The target is a bacterial 4-hydroxy-3-methylbut-2-en-1-yl diphosphate synthase (flavodoxin).

Target sequence: MDKITRRQSTKVMVGNVQIGGNADINVQSMTNTFTKDVKATVYQILQLEEAGCEIIRVAVADDEDANAIKEIKKQIHIPLVADIHFDYRLALKSIENGIDKLRINPGNIGGRDRVKKVVEKAKERNIPIRIGVNAGSIHKDILKKYGGPSSEGMVESALEHVKILEDLDYDQIVISMKGTDIKMTIEAYKSMARKVPYPLHLGITHAGTFFEGSIRSAIGVGSLLAEGIGDTIRISLTDDPLEEVRVAREILKSLNLRNFGINYITCPTCGRTRIRLIDLSKKIQEGLKNVNKPITVAIMGCAVNGPGEARQADIGIAGGKGEALLFKKGQIIGKVKEEDLVKTLLEEIEKLP

Starting binder: DDDDEDFLFDFLDFDEDFEDLREMLREAREYFNSNGFDLKKFAKRFLDNDGDGKTLRQYLIYFYIFYEDGNSDFFFELFLREFRRRR

Backbone model:
């Protein structure tokens, strides 16, 4: 299968994690706690780490949030990003407290002099800056120029902000241009990808639950990734941030851009498949959902098609009535009762290298 | 309407140079009003209870962050829960 040819981008270090420069595409999420509640914030971040989140963003809305950064960093193991709006002094304080990356919108952080202060402090500490432009917060002059929201307006707004940083001789830049109109957002990212060398942070803004939001994100983020565009991704759902991480990892896995966790091969249709296979597959997948080994697991309930597919996987089952044949590395290793399948799979998966 | 924006801006003790912040307060008010809540009345309740409005300021900044991200409904529900807990 032909590999996706990835866009060349500059190398940006976020703590010890590389963005761009042909690094693996990183999975980001954002907490939905009040950041100053250090216990709640750390608890959520640690759950997100276990699910495979690689960079985490927190809101920093006041001094207490900024002051919490130092204690949060002591207890977590992935880079921390501060999301700063309206008060540039919170960005300065976040840098003092050891933040790994800033997200700012120069349009609401203050005038050029205030942005300059943030950039100079970030430059002293080698703190990368993500310029985040959202379609809903484009400056009125640009909206008027283009007759409303447009991909051209998003790109122009982002370039204006990028120019501010470039004029200050700072190139540790990451760019995002998020919108709710998927086609407009795709067009904006494609255009920006041709105009600047900086890493792109992909995301779609949308108000959807797991099902709808996953599909919208897969279309918007996935289509860009399939064309080699994107260096980090964040999936935004109106639900649990854990689901955001899982969706992000599945998008990357589906495009063969990352090799995460279990790849399932299941028999989706068979006229002779027992109904219990669907329920069993759901139970197995739920029971294995936190396994991070990059293996292929086959779950087959059909004796006609199952043995072939089960032998191709790292481990698998080919089910029959009340029990299944267990395969490992193409060889039958035993029979397992249905009530023991999840437990047995977990045990055998742990033995895999 | 200008009076409401001036009240919220002064009450919340933001830097007076931020026209973009005034615009965001107007958008927040419109969002709250469309959901049946008068933001000015809520602000007065925080003043009556907490005395300085710092809690409301934090909530409005968090509302803006999640609104910009497209997830304001989640924060709106958190805000309602905190509002009810105080009364």
């Amino acid at each position: 299968m032909d590999k996706i040819t990835r866009r060349q981008s500059t190398k940006v270090m976020v703590g010890n994690v590389q963005i761009g420069g042909n690094a693996d595409i990183n999975v980001q999420s954002m907490t939905n706690t009040f950041t100053k509640d250090v216990k709640a914030t750390v608890y959520q971040i640690l759950q997100l780490e276990e699910a495979g989140c690689e960079i985490i963003r927190v809101a920093v809305a006041d001094d207490e949030d900024a002051n919490a950064i130092k204690e949060i960093k002591k207890q977590i193991h992935i880079p921390l990003v501060a999301d700063i709006h309206f008060d540039y002094r919170l960005a300065l304080k976040s840098i003092e407290n050891g933040i790994d990356k800033l997200r700012i919108n120069p349009g609401n952080i203050g005038g050029r002099d205030r942005v300059k202060k943030v950039v100079e402090k970030a430059k002293e500490r080698n703190i990368p800056i993500r310029i985040g432009v959202n379609a809903g917060s484009i400056h009125k002059d640009i909206l008027k120029k283009y007759g409303g929201p447009s991909s051209e307006g998003m790109v122009e707004s982002a370039l204006e902000h990028v120019k501010i940083l470039e004029d200050l001789d700072y190139d540790q830049i990451v760019i995002s241009m998020k919108g709710t109109d998927i086609k407009m957002t795709i067009e904006a990212y494609k255009s920006m990808a041709r105009k600047v060398p900086y890493p792109l942070h992909l995301g779609i803004t949308h108000a959807g639950t797991f099902f709808e939001g996953s599909i919208r994100s897969a279309i918007g983020v996935g289509s860009l990734l399939a064309e080699g565009i994107g260096d980090t991704i964040r999936i935004s759902l109106t639900d649990d941030p854990l689901e955001e991480v899982r969706v992000a990892r599945e998008i990357l896995k589906s495009l063969n851009l990352r090799n995460f966790g279990i790849n399932y091969i299941t028999c989706p249709t068979c006229g002779r498949t027992r109904i219990r296979l669907i329920d069993l597959s759901k139970k197995i997948q739920e029971g294995l959902k936190n396994v991070n080994k990059p293996i292929t697991v086959a779950i087959m309930g059909c004796a006609v098609n199952g043995p072939g597919e089960a032998r191709q996987a790292d481990i698998g089952i080919a089910g029959g009535k009340g029990e299944a044949l267990l395969f490992k590395k193409g060889q039958i290793i035993g029979k397992v009762k249905e009530e023991d399948l999840v437990k047995t799979l977990l045990e055998e998966i742990e033995k895999l290298p | 309407d200008d009076d409401d924006e001036d009240f919220l801006f002064d009450f919340l003790d933001f830097d007076e140079d931020f026209e973009d912040l005034r615009e965001m307060l107007r958008e927040a008010r419109e969002y709250f009003n469309s959901n049946g809540f008068d933001l000015k009345k809520f602000a007065k309740r925080f003043l009556d209870n907490d005395g300085d409005g710092k809690t409301l300021r934090q909530y409005l900044i968090y509302f803006y962050i999640f609104y910009e991200d497209g997830n304001s409904d989640f924060f709106f529900e958190l805000f309602l829960r905190e509002f009810r807990r105080r009364r």

All structures and binding effects here are computed predictions, not experimental measurements.

## Mutant 1: D20Q

If the binder undergoes D20Q, its complex with the target is predicted to form about as readily. Asp20, on the binder's second helix, only grazes the target's Phe86, Gly107 and Asn108. The longer, neutral glutamine reaches target Ser137, and binder Glu19 picks up target Lys140, but binder Met24 leaves target Phe86. These shifts may cancel, and the starting design remains the running best.

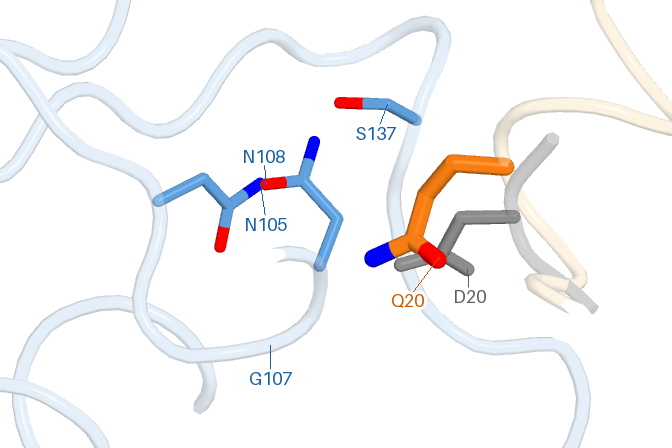
D20Q near target Gly107, Asn108 and Ser137, with the old binder overlaid on the new pose, the old side chain gray, the new one orange and target residues blue. Dashes in these pictures mark polar contacts in a single prediction; only those that persist from model to model count as bonds in the text.

## Mutant 2: Q58A

Once Q58A is introduced, the binder is predicted to hold the target more tightly. Gln58, on its fourth helix, hydrogen-bonds to target Lys36 and Asp62. Alanine gives up those bonds and sits against target Ala61 and Asp62, while binder Glu82 gains contact with target Phe34. Exposed hydrogen bonds often earn little because water competes for them, so a compact, helix-favoring residue may suit this spot better. Q58A is carried forward.

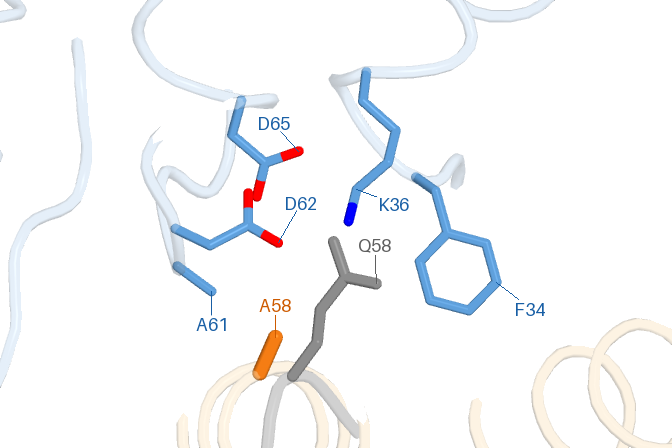
Q58A beside target Lys36, Ala61 and Asp62.

## Mutant 3: D20V and E68V

The D20V, E68V variant is expected to bind about as tightly as the running best. Binder Val20 keeps contact with target Phe86 and adds Asn108, though binder Phe18 loses its hold on that loop. On the fourth helix, Val68 still touches target Asn134 but cannot make the glutamate's hydrogen bonds to Asn134 and Ser137. Those bonds appear dispensable in this pairing. Neither substitution is kept.

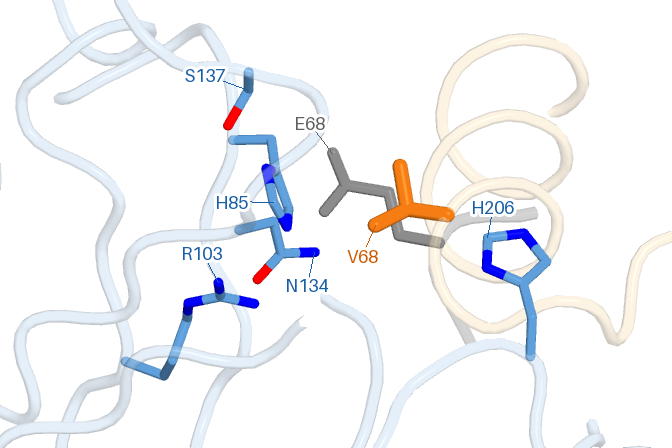
E68V near target Asn134 and Ser137.

## Mutant 4: D20S and Y62N

Carrying D20S and Y62N, the binder is predicted to be about as strong as the running best. Binder Ser20 trades target Phe86 for Asn108. Tyr62, on the binder's fourth helix, lies against target Phe34, Ala59, Ala61 and Asp65 and hydrogen-bonds to Thr35 and Asp65, whereas asparagine retains only Phe34. The contacts do not explain why so large a loss costs so little. The running best stands.

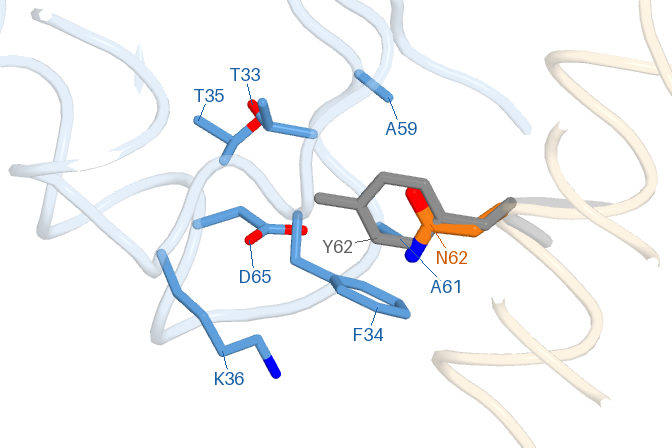
Y62N among target Phe34, Thr35, Ala59, Ala61 and Asp65.

## Mutant 5: I65V and D69E

In the model, the binder with I65V and D69E should bind about as avidly as the running best. Binder Ile65 nestles among target Met30, Ala59, Asp83 and His85, and the shorter valine reaches only Met30. One helical turn along, Glu69 preserves the aspartate's salt bridge to target Arg234 and adds a hydrogen bond to Ser236, while binder Glu68 loses its bond to target Asn134. Gains may offset losses, and the pair is dropped.

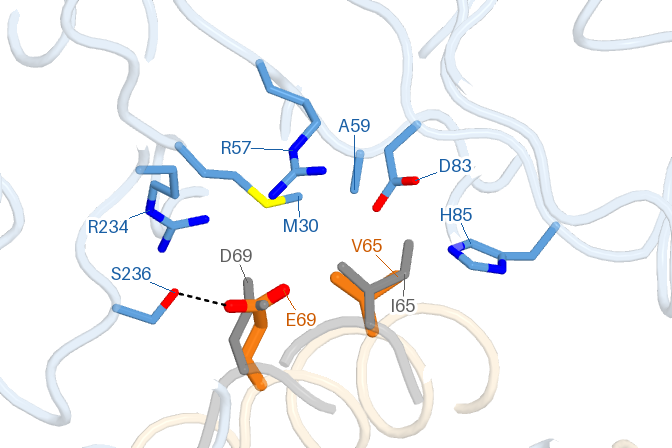
D69E and I65V with target Met30, His85, Arg234 and Ser236.

## Mutant 6: E68K and E82Y

Per the model, E68K with E82Y probably leaves affinity about unchanged. Binder Lys68 keeps the hydrogen bond to target Ser137 and lets go of Asn134. On the fifth helix, Tyr82 finds no lasting partner where the glutamate touched target Phe34. That even a charge reversal is tolerated suggests position 68 does not need an acid. Neither change is retained.

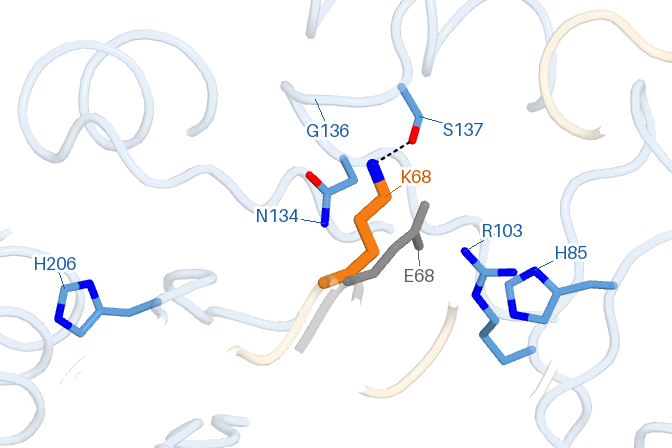
E68K near target Asn134 and Ser137.

## Mutant 7: Y59K and Y62K

If the binder undergoes Y59K and Y62K, the complex is predicted to form far less readily. Both tyrosines lean on target Phe34. Lys59 makes no stable contact, and Lys62 keeps Phe34 and bonds to the backbone of target Thr33 but abandons the tyrosine's other partners.

Since asparagine was tolerated at 62, losing that ring alone is an unlikely explanation. The cost may come from losing Tyr59, or from placing positive charges by an aromatic patch near target Lys36. The running best is unchanged.

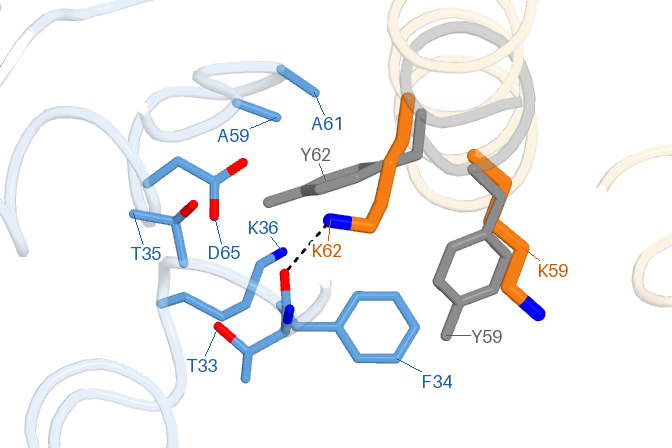
Y62K and Y59K around target Thr33, Phe34 and Thr35.

## Mutant 8: E16N and E68D

Once E16N and E68D are introduced, predicted binding becomes much weaker. The model cannot place this mutant reliably, so its contacts are unknown. Asparagine removes the charge with which Glu16, in a binder loop, pairs with target Arg114. Aspartate shortens the side chain that reached target Asn134 and Ser137, but valine and lysine were tolerated at 68, so lost hydrogen bonds there seem insufficient. The missing salt bridge or aspartate's poor helix propensity could contribute. Both are discarded.

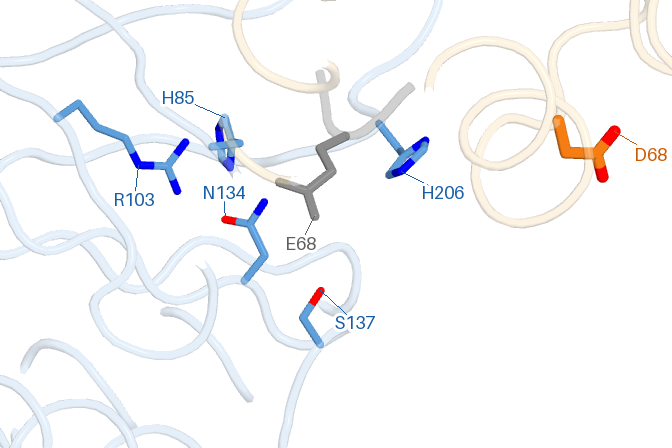
E68D overlaid on the earlier design's pose, near target Asn134 and Ser137.

## Mutant 9: Y67W and L78K

The Y67W, L78K variant is computed to bind about as tightly as the running best. Binder residue 67 hydrogen-bonds to target His206 through its backbone, and tryptophan preserves that. On the fifth helix, Leu78 rests on target Phe34, while lysine merely brushes Asn32, Thr33 and Phe34. Binder Glu16 also slips from target Arg114. The leucine contact looks peripheral, and the running best stays.

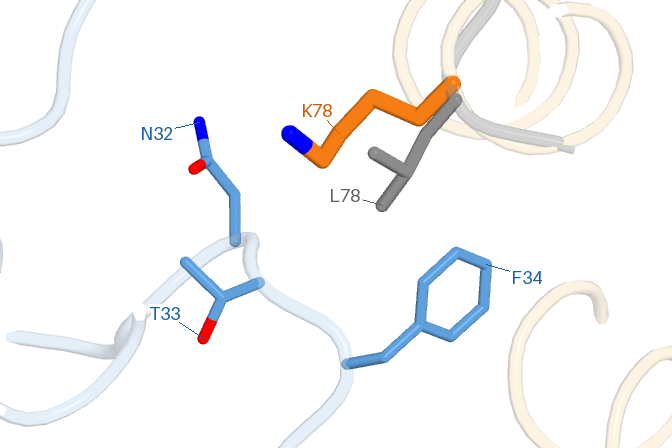
L78K beside target Asn32, Thr33 and Phe34.

## Mutant 10: Y64F and L78Y

Carrying Y64F and L78Y, the binder is probably no different in predicted strength from the running best. Binder Phe64 meets target His85 and Phe86 just as the tyrosine does, suggesting that the hydroxyl adds little. Binder Tyr78 takes over the leucine's contact with target Phe34, while binder Glu82 loses its own. The larger ring brings no evident gain, and neither substitution is adopted.

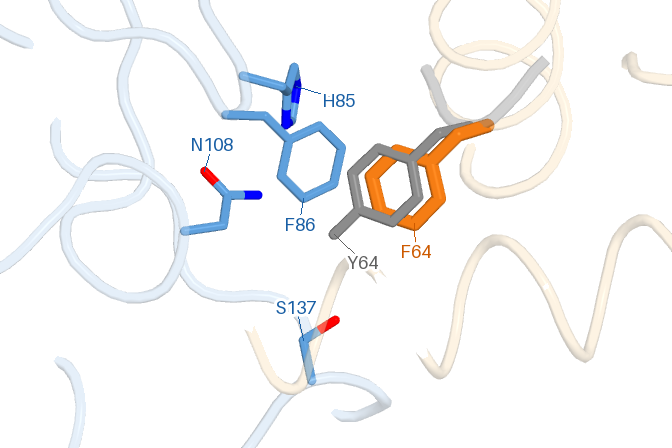
Y64F against target His85 and Phe86.

## Mutant 11: Y62M and Y64S

The binder with Y62M and Y64S should, by prediction, bind about as avidly as the running best. Binder Met62 covers target Phe34 and Ala61 without the tyrosine's hydrogen bonds. Binder Ser64 stays against target His85 and Phe86 and hydrogen-bonds to His85, as binder Glu68 now does too. New polar contacts may compensate for lost packing, and neither ring appears indispensable. The pair is set aside.

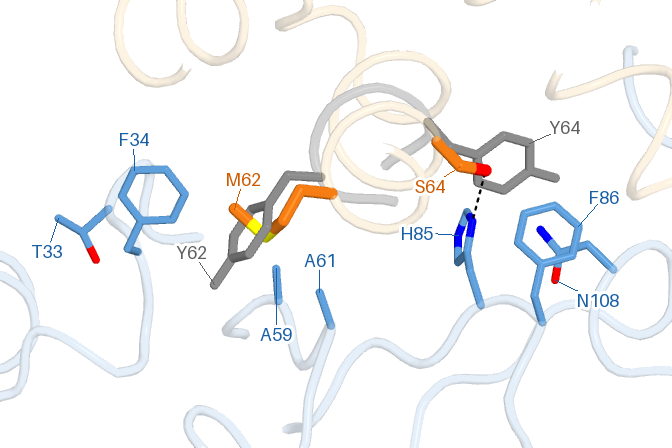
Y62M and Y64S with target Phe34, Ala61, His85 and Phe86.

## Mutant 12: D20E and F83L

Per the model, D20E with F83L probably boosts affinity. Binder Asp20 touches only target Phe86, whereas glutamate also reaches Asn108 and Ser137 and hydrogen-bonds to Asn108. Binder Asp15 gains a salt bridge to target Arg114 as binder Glu16 moves from that arginine to Gly110. Residue 83, on the fifth helix, has no persistent target contact before or after.

Glutamate's reach is the more visible explanation, but glutamine alone did not help, so charge may matter too, or Leu83 may act through the binder's fold. Both substitutions enter the running best.

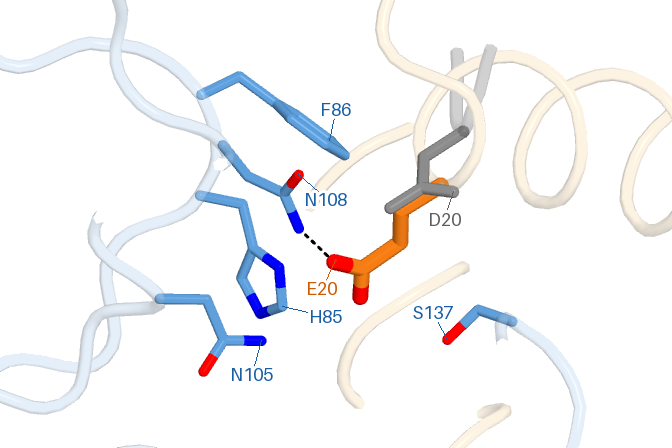
D20E among target Phe86, Asn108 and Ser137.

## Mutant 13: E20N and F75K

If the binder undergoes E20N and F75K, the complex is expected to form far less readily. No trustworthy pose emerges. Asparagine shortens and neutralizes the binder side chain spanning target Phe86, Asn108 and Ser137, and lysine replaces a fifth-helix ring that lies against target Phe34. Position 20 has accepted several neutral residues, which casts more suspicion on F75K, though it is not tested alone. Neither is kept.

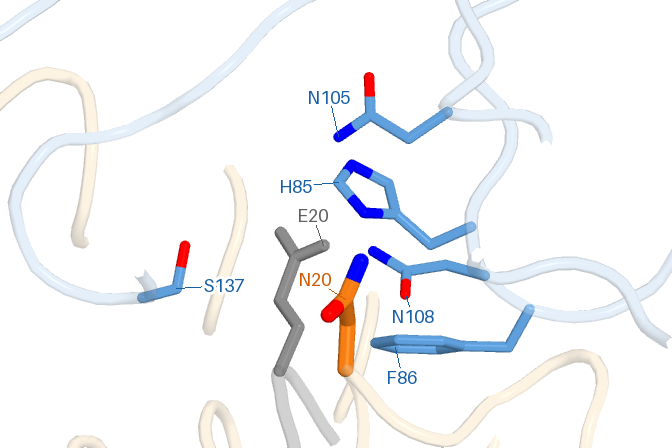
E20N overlaid on the earlier design's pose, near target Phe86, Asn108 and Ser137.

## Mutant 14: F18Q and E19Y

Once F18Q and E19Y are introduced, the binder is predicted to become a weaker one. Phe18, in a binder loop, spreads across target Phe86, Asn108, Ile109 and Gly110. Glutamine hydrogen-bonds to the backbone of Phe86 and Asn108 but covers less surface. Binder Tyr19 stays against target His139 and Lys140 yet loses the glutamate's bond to the Lys140 backbone, and binder Asp15 loses a salt bridge to target Arg89. The new bonds apparently cannot repay these losses, and the running best holds.

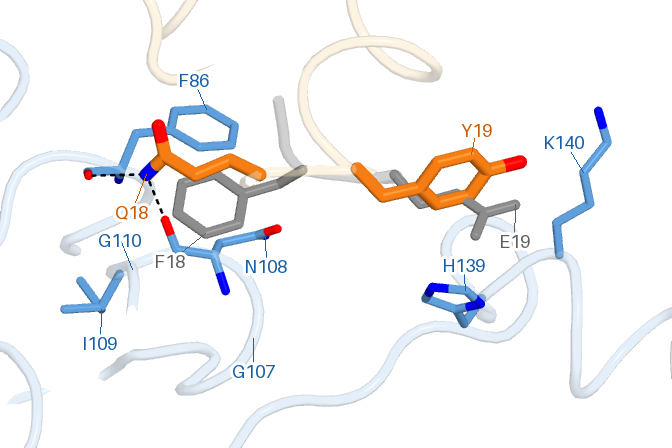
F18Q and E19Y with target Phe86, Asn108, Ile109, His139 and Lys140.

## Mutant 15: F14E and I65L

The F14E, I65L variant is predicted to bind much less tightly than the running best. Phe14, in the binder's loop, contacts target Phe86, while glutamate settles on nothing, and neighboring Glu16, Phe18 and Glu19 also shed contacts. Binder Leu65 keeps target Met30, Ala59 and His85, losing only Asp83. Valine lost more there without evident penalty, so F14E is the likelier cause, though leucine's different branching could contribute. Both are dropped.

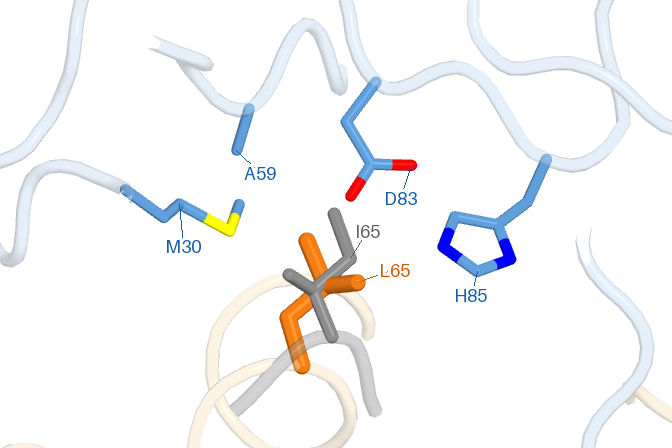
I65L among target Met30, Ala59, Asp83 and His85.

## Mutant 16: E19D and E23Y

Carrying E19D and E23Y, the binder is predicted to be stronger than the running best. Binder Asp19 retains contact with target His139 and the hydrogen bond to the Lys140 backbone, though it no longer packs against Lys140. A turn along the second helix, Glu23 scarcely reaches target Gly136 and Ser137, whereas tyrosine lies against both. Binder Ile61 also gains target His85, and binder Asp69 bonds to target Ser236. A flat ring plausibly suits the exposed surface at a glycine, but the substitutions share the credit, and both are kept.

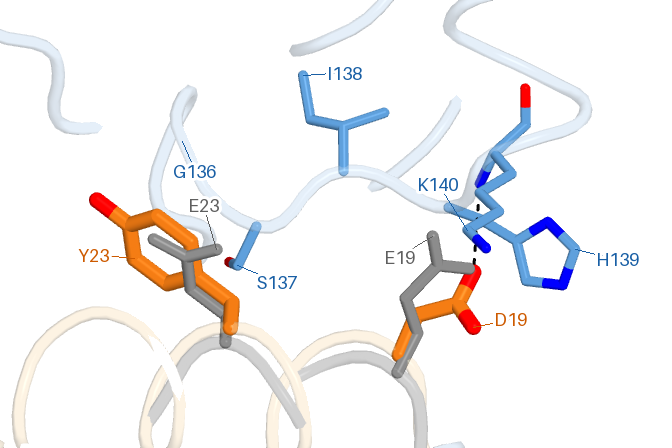
E19D and E23Y along target Gly136, Ser137, His139 and Lys140.

## What the target wants

The best design overall combines E19D, D20E, E23Y, Q58A and F83L. It has a confidently modelled interface and is predicted to bind far better than the starting design.

Final binder: DDDDEDFLFDFLDFDEDFDELRYMLREAREYFNSNGFDLKKFAKRFLDNDGDGKTLRAYLIYFYIFYEDGNSDFFFELFLRELRRRR

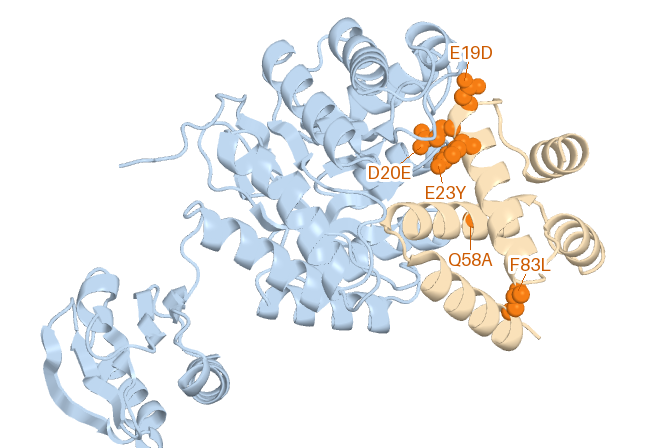
The final complex, with the target pale blue, the binder pale orange and side chains that differ from the start as orange spheres.

The predictions favor hydrophobic cover for the target's Phe86 and Phe34. Binder Phe14, Phe18, Leu21 and Met24 gather at Phe86, while Tyr62, Phe75 and Leu78 meet Phe34. Between these patches, binder Ile65 sits against target Met30 and His85. Small alanine is preferred to glutamine at binder position 58.

The favored polar contacts come largely from binder acids: Asp15 with target Arg89 and Arg114, Asp69 with Arg234, Glu20 with Asn108, and Asp19 with the Lys140 backbone. Tyrosine at 23 extends the interface over target Gly136 and Ser137. Binder positions 62, 64, 67, 68, 78 and 82 accept some variation despite touching the target.

The predictions disfavor replacing the binder's aromatics at 14, 18, 59 and 75 with charged or polar residues, especially putting lysine at 59, 62 or 75 near target Phe34. They also disfavor E16N combined with E68D. Each of these warnings comes from a double mutant, so the blame on any single position remains an inference.